Changes to a nanobody against a Streptomyces anti-sigma factor antagonist

The target was an anti-sigma factor antagonist from Streptomyces: MTSLFHLCTACPHTHVSRDVRDGLTVVRIRGEVDIATAPEIQARLDEATRPTVPRVLIDLTDVDFMDCSGLRLLVRAERRVRERSGELRLLFHQPAIHKLLRAGGLAARFRTAAPPLERSP

The starting nanobody, numbered sequentially like the target, was: QVQLVESGGGLVQAGGSLRLACIASGRTFSNLEMAWFRQAPGKEREFVAAISGIDGSTYYGESVKGRFTISRDNAKNTVYLQMNRLKPEDTAVYFCAAVGVALYGSGSPSMYLFWGQGTQVTVSS

The predicted pose of the binder on its target:
Amino acid sequence: MTSLFHLCTACPHTHVSRDVRDGLTVVRIRGEVDIATAPEIQARLDEATRPTVPRVLIDLTDVDFMDCSGLRLLVRAERRVRERSGELRLLFHQPAIHKLLRAGGLAARFRTAAPPLERSP
Amino acid sequence: QVQLVESGGGLVQAGGSLRLACIASGRTFSNLEMAWFRQAPGKEREFVAAISGIDGSTYYGESVKGRFTISRDNAKNTVYLQMNRLKPEDTAVYFCAAVGVALYGSGSPSMYLFWGQGTQVTVSS
Repeated sequence: MTSLFHLCTACPHTHVSRDVRDGLTVVRIRGEVDIATAPEIQARLDEATRPTVPRVLIDLTDVDFMDCSGLRLLVRAERRVRERSGELRLLFHQPAIHKLLRAGGLAARFRTAAPPLERSP
Repeated sequence: QVQLVESGGGLVQAGGSLRLACIASGRTFSNLEMAWFRQAPGKEREFVAAISGIDGSTYYGESVKGRFTISRDNAKNTVYLQMNRLKPEDTAVYFCAAVGVALYGSGSPSMYLFWGQGTQVTVSS
């Protein structure tokens, strides 16, 4: 059953990538977000939110499935960013993810987005 | 993939009005936050207004509050900026921009993933 993480090219895998550009960290998640995949995703989000003013975008546009494990990951990431006075944004388009976020009560946190600070001359 | 195209810029006398439009094409992202930024010559890009894709809440920069109104029409994939009582200081290139919804923090220009090419607004004395 575990014959071959090394050789399991046909297995569905959650793929998590991280790209840093101009101080923005993009964490892209593909595939399924559930209890089996959550530990790896959490590790990558913890890395992304470790800096002292983390600016993170979580890109879920290629996520096929997300359950309550995904909600817990997002809440953890938000707390870590808030503690460090950073910025966290979420990109998705799936109606099922939108419904999950509303049902889980996370939608209220999305409504607290503040405008960017004006730059002082 | 989202493409943003601005329109409605032009030359207007001080005290006048203009209405900018930004049409989004590609996949429908009704939950994107849409925003307007502007950049005057020799200055850094300045936040003008934003509208949430989640609940339609609007936000304005202090220099435009009370004069500008942002709105959106999801059926047309279009966001608008109504600019009233225009001043010469409003002269700039106006950019439409879009980003994922905020979970925490104020957005900076570097967080916006999609940008239009801009439309020139010139306010003469």

All structures and binding outcomes below were predicted by computation, and none was measured.

The first mutant, p.Gly105Asn in CDR3, left the binder's predicted hold on the target far looser than that of the parent sequence, the best design so far. Binder Gly105 had only grazed target Gly86, Glu87 and Ala114, and the mutant could not be placed reliably. The loop may have needed glycine's small size or backbone freedom. The change was dropped.

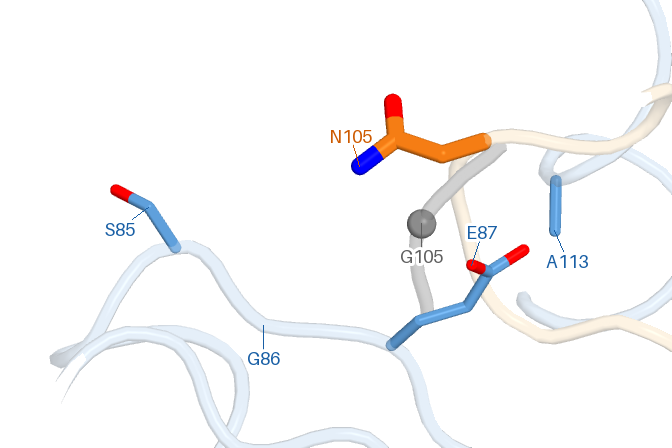
The p.Gly105Asn site near target Gly86 and Glu87, with the old side chain gray, the new one orange and target residues blue. These views use one predicted model apiece and draw its polar contacts as dashes; only those that persist from model to model count as bonds in the text.

No effect on affinity was expected from p.Ser106Thr in CDR3. Threonine rested against target Ala114 as serine had, so its extra methyl group found no new partner. Binder Tyr59 lost its contact with target Pro115 at no evident cost. The parent sequence was kept.

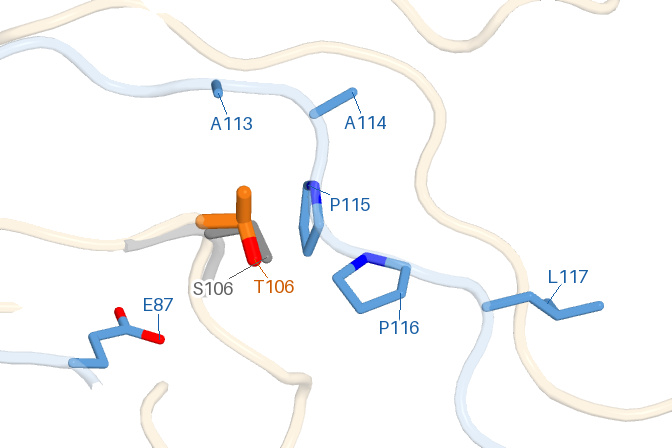
The p.Ser106Thr site with target Glu87, Ala114 and Pro115.

In the mutant combining p.Ala102Leu and p.Ser106Gly in CDR3, predicted recognition of the target was intact. Leucine kept alanine's contact with target Arg89 and also reached Glu87, while glycine gave up target Ala114. Binder Tyr104 lost target Gly86, and binder Gly107 lost its backbone hydrogen bond to target Glu87. Gains and losses may have cancelled, and neither change was retained.

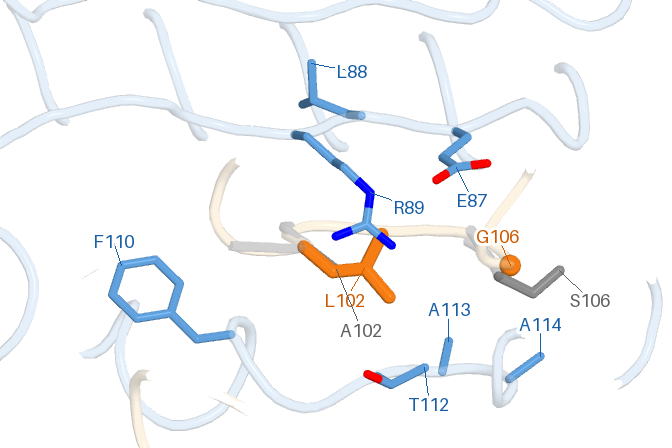
The p.Ala102Leu and p.Ser106Gly sites with target Glu87, Arg89 and Ala114.

With p.Ser52Asp in CDR2 and p.Leu113Tyr in CDR3, the nanobody was predicted to bind far better. Binder position 52 made no lasting target contact before or after. Binder Leu113 had met only target Leu57, whereas tyrosine lay against target Arg21, Val26, Leu57 and Leu91. Binder Ser108 gained a hydrogen bond to target Glu87, and binder Val101 replaced Asn31 against target Phe92. Fuller coverage of a largely hydrophobic patch by the ring was a plausible cause, although neither change was tested alone. This mutant became the parent sequence.

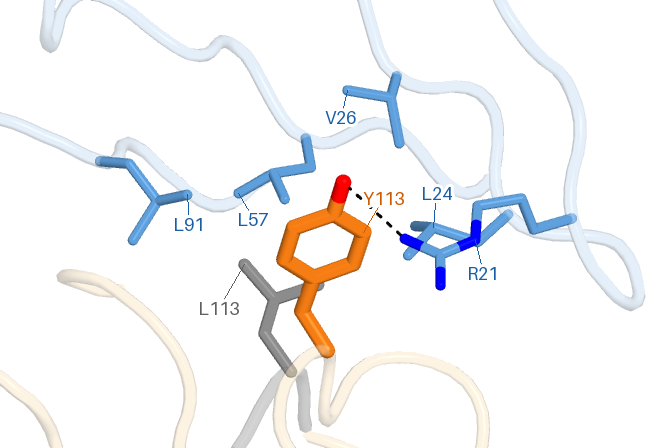
The p.Leu113Tyr site with target Arg21, Val26, Leu57 and Leu91.

Under p.Gly100Leu and p.Tyr104Ser, both in CDR3, modelled binding was far worse. Binder Gly100 had hydrogen-bonded through its backbone to target Arg89. Binder Tyr104 had leaned on target Arg82 and Gly86 while pairing with the backbone of target Leu88. No dependable arrangement emerged for the mutant. Either crowding by leucine or loss of the ring could have disturbed the loop along this target strand, and both changes were discarded.

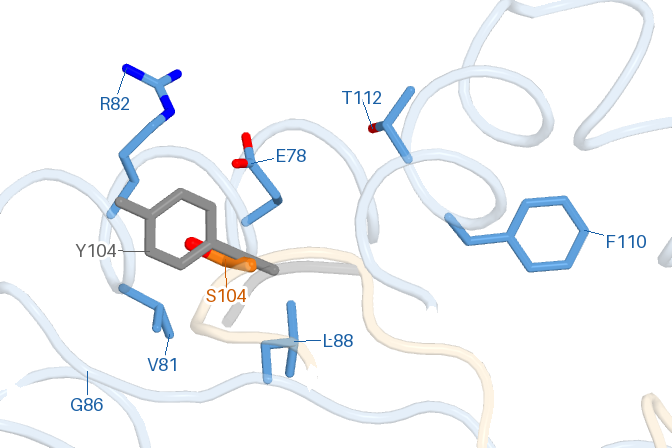
The p.Tyr104Ser site with target Arg82, Gly86 and Leu88.

For the p.Val99Thr mutant in CDR3, predicted affinity rose relative to the parent sequence. Both residues sat against target Arg89, so the contacts did not explain the gain. Threonine kept valine's branched shape while exchanging a methyl for a hydroxyl, which perhaps suited the charged neighbor better. The change was carried into the parent sequence.

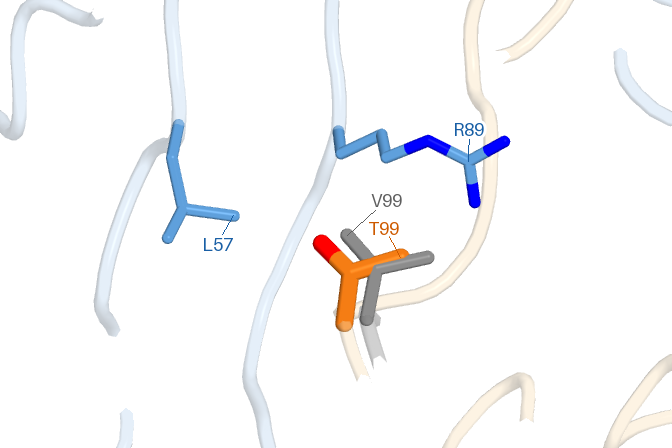
The p.Val99Thr site with target Leu57 and Arg89.

The CDR3 change p.Ser110Pro left the computed hold on the target much looser. Serine had hydrogen-bonded to target Arg55, which proline only skimmed, and the binder shifted. Its Phe29 left target Thr61 and His93, and its Gly107 lost the bond to target Glu87, although other CDR1 residues gained contacts. Proline's rigid backbone probably distorted the loop. Serine was kept.

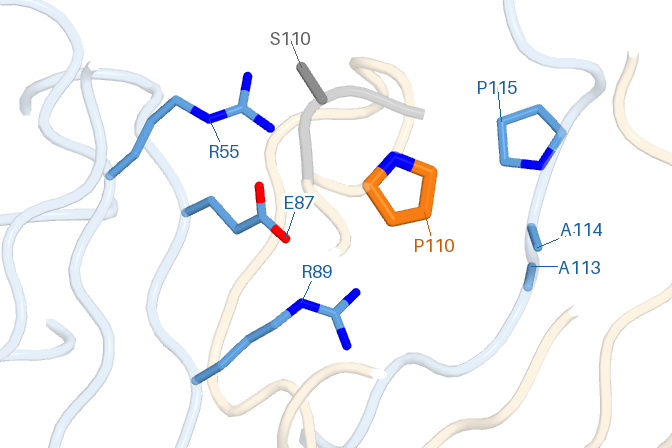
The p.Ser110Pro site with target Arg55, Glu87 and Arg89, the old binder superimposed on the new pose.

The expected effect on affinity of p.Tyr59Ala in CDR2 with p.Gly105Arg in CDR3 was detrimental. Alanine lost the tyrosine's contact with target Arg119, and the new arginine merely brushed target Glu87 and nearby residues without forming a salt bridge. Binder Gly107 and Ser108 lost their hydrogen bonds to target Glu87. The missing ring, a disturbed CDR3 or both could have been responsible, and neither change was kept.

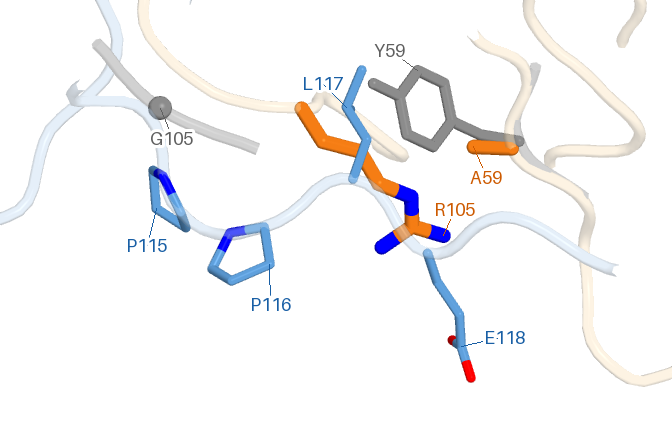
The p.Gly105Arg and p.Tyr59Ala sites with target Pro115 through Glu118, the old binder superimposed on the new pose.

In the p.Leu103Met mutant, modelled recognition of the target was preserved. Like leucine, this CDR3 methionine paired with the backbone of target Leu88 and nestled among target Leu88, Leu90 and Phe110. The hydrophobic patch apparently accepted either similarly sized side chain. The parent sequence stood.

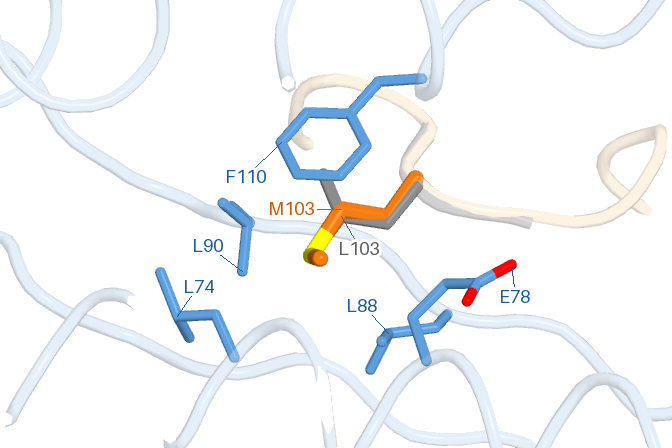
The p.Leu103Met site with target Leu88, Leu90 and Phe110.

When p.Asp55Glu in CDR2 and p.Tyr113Phe in CDR3 were made together, the nanobody was predicted to bind worse. Either acid at binder position 55 made only glancing contact with target Arg111. Phenylalanine kept target Val26 and Leu57 but traded Arg21 for Leu24. These small differences did not clearly account for the loss, and the pair was dropped.

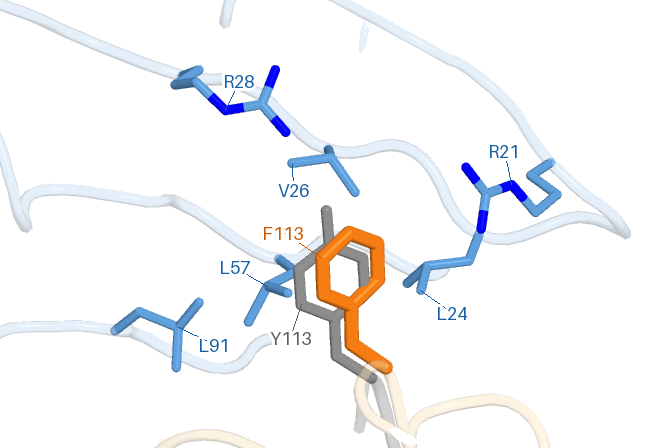
The p.Tyr113Phe site with target Arg21, Leu24, Val26 and Leu57.

Under p.Arg27Gln in CDR1, computed binding was essentially unaffected. Arginine had formed a salt bridge with target Asp62 and a hydrogen bond to the backbone of target Thr61, but had also sat near the like charge of target Arg28. Glutamine made no persistent contact, so relief from repulsion may have offset the lost attraction. Arginine stayed.

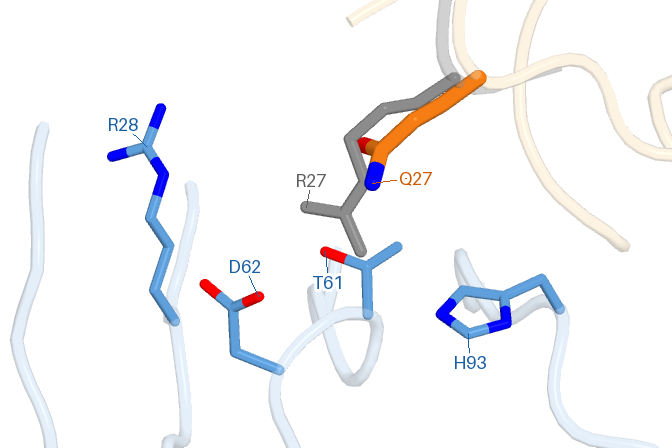
The p.Arg27Gln site with target Arg28, Thr61 and Asp62.

For p.Tyr113Phe alone, predicted affinity stayed level with the parent sequence. The ring still covered target Arg21, Val26 and Leu57, suggesting that the hydroxyl was dispensable. The earlier loss therefore seemed to come from p.Asp55Glu, by itself or in combination. Tyrosine was retained.

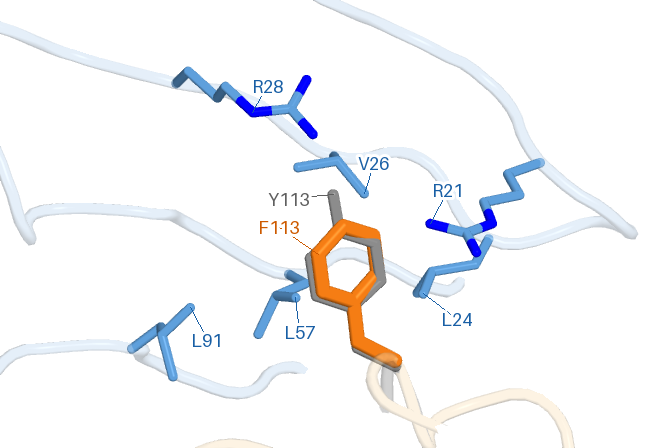
The p.Tyr113Phe site with target Arg21, Val26 and Leu57.

The CDR1 change p.Phe29Tyr left the modelled hold on the target about as it was. Both rings lay against target Thr61 and His93, with tyrosine touching target Phe92 in place of Leu91. This partly polar surface seemed to accommodate a hydroxyl without rewarding it. The change was not adopted.

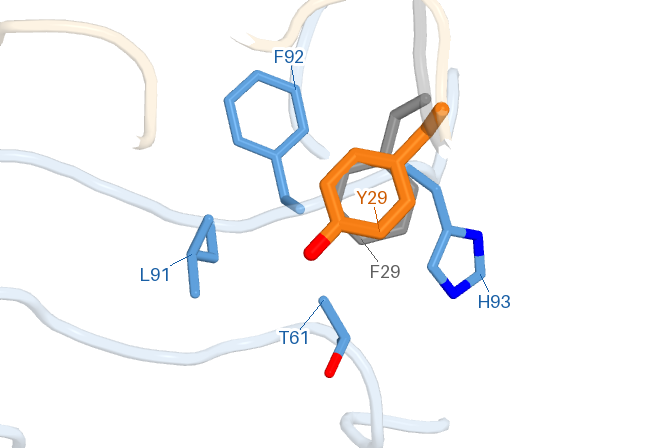
The p.Phe29Tyr site with target Thr61, Leu91, Phe92 and His93.

From p.Ser110Tyr in CDR3, no appreciable effect on affinity was expected. Tyrosine rested against target Arg55 instead of hydrogen-bonding to it. Serine's bond was thus replaceable, which supported a backbone explanation for the proline result. The parent sequence was unchanged.

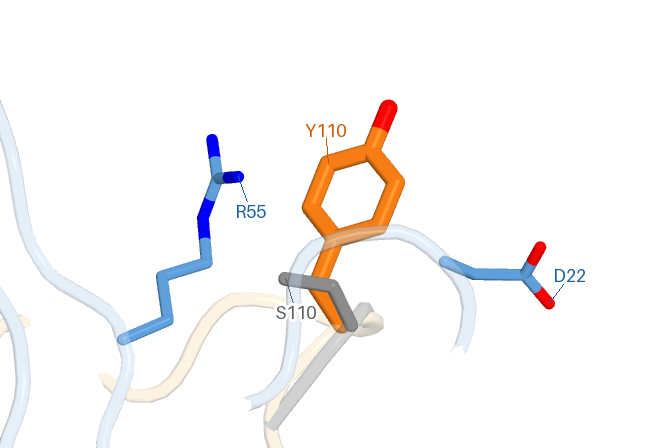
The p.Ser110Tyr site with target Asp22 and Arg55.

In the mutant carrying p.Thr99Asp and p.Met111Val in CDR3, predicted recognition was far poorer. Aspartate gained a salt bridge to target Arg89. However, methionine had spanned target Leu24, Arg55, Glu87, Leu88 and Arg89, while the shorter valine scarcely reached target Asp22 and Arg55. The binder shifted, losing its backbone bonds to target Glu87 and its contact with target Arg119. Loss of methionine's reach was a plausible cause, though a penalty from the aspartate could not be excluded. Both were discarded.

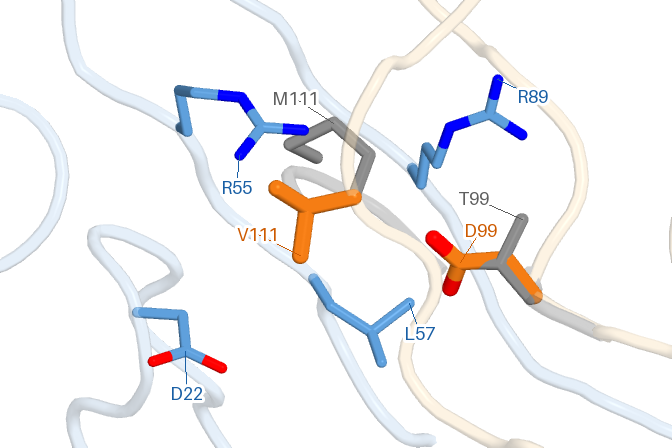
The p.Met111Val and p.Thr99Asp sites with target Arg55 and Arg89, the old binder superimposed on the new pose.

Under p.Tyr104Phe in CDR3, predicted binding was worse. The contacts with target Arg82 and Gly86 and the backbone pairing with target Leu88 all survived, leaving the loss unexplained. The hydroxyl may have suited the polar surroundings, and tyrosine was kept.

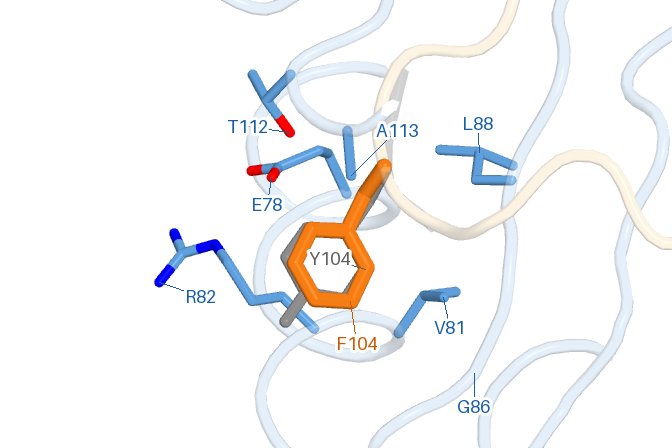
The p.Tyr104Phe site with target Glu78, Arg82, Gly86 and Leu88.

The best design carried p.Ser52Asp, p.Val99Thr and p.Leu113Tyr, and was predicted to bind far better than the start, with a confidently modelled interface: QVQLVESGGGLVQAGGSLRLACIASGRTFSNLEMAWFRQAPGKEREFVAAIDGIDGSTYYGESVKGRFTISRDNAKNTVYLQMNRLKPEDTAVYFCAATGVALYGSGSPSMYYFWGQGTQVTVSS

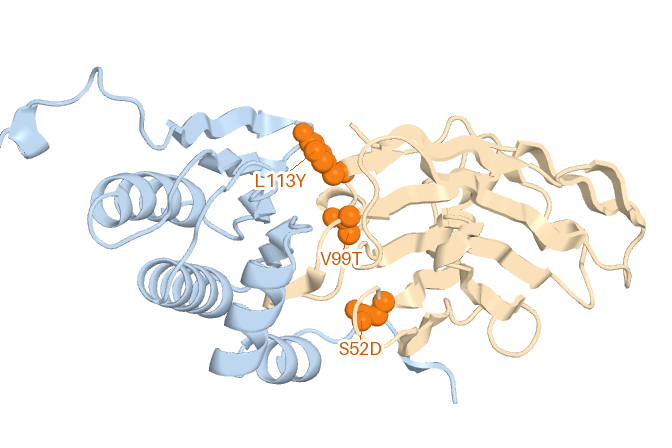
The final complex, with the target pale blue, the binder pale orange and side chains that differ from the start as orange spheres.

Overall, the predictions favored an interface carried by CDR3. Binder Val101, Leu103 and Tyr104 paired with the target backbone at Leu88 and Leu90, while binder Gly107 and Ser108 hydrogen-bonded to target Glu87. The preferred binder side chains were an aromatic ring at 113 over target Val26 and Leu57, threonine over valine at 99 beside target Arg89, and tyrosine at 104. Leucine or methionine served at 103, serine or tyrosine at 110, and phenylalanine or tyrosine at 29.

The predictions disfavored replacing binder Gly105, placing proline at 110 and removing the hydroxyl at 104. Less certainly, because the evidence came from paired changes, they favored keeping the binder's long Met111, small Gly100, aromatic Tyr59 and short acidic Asp55.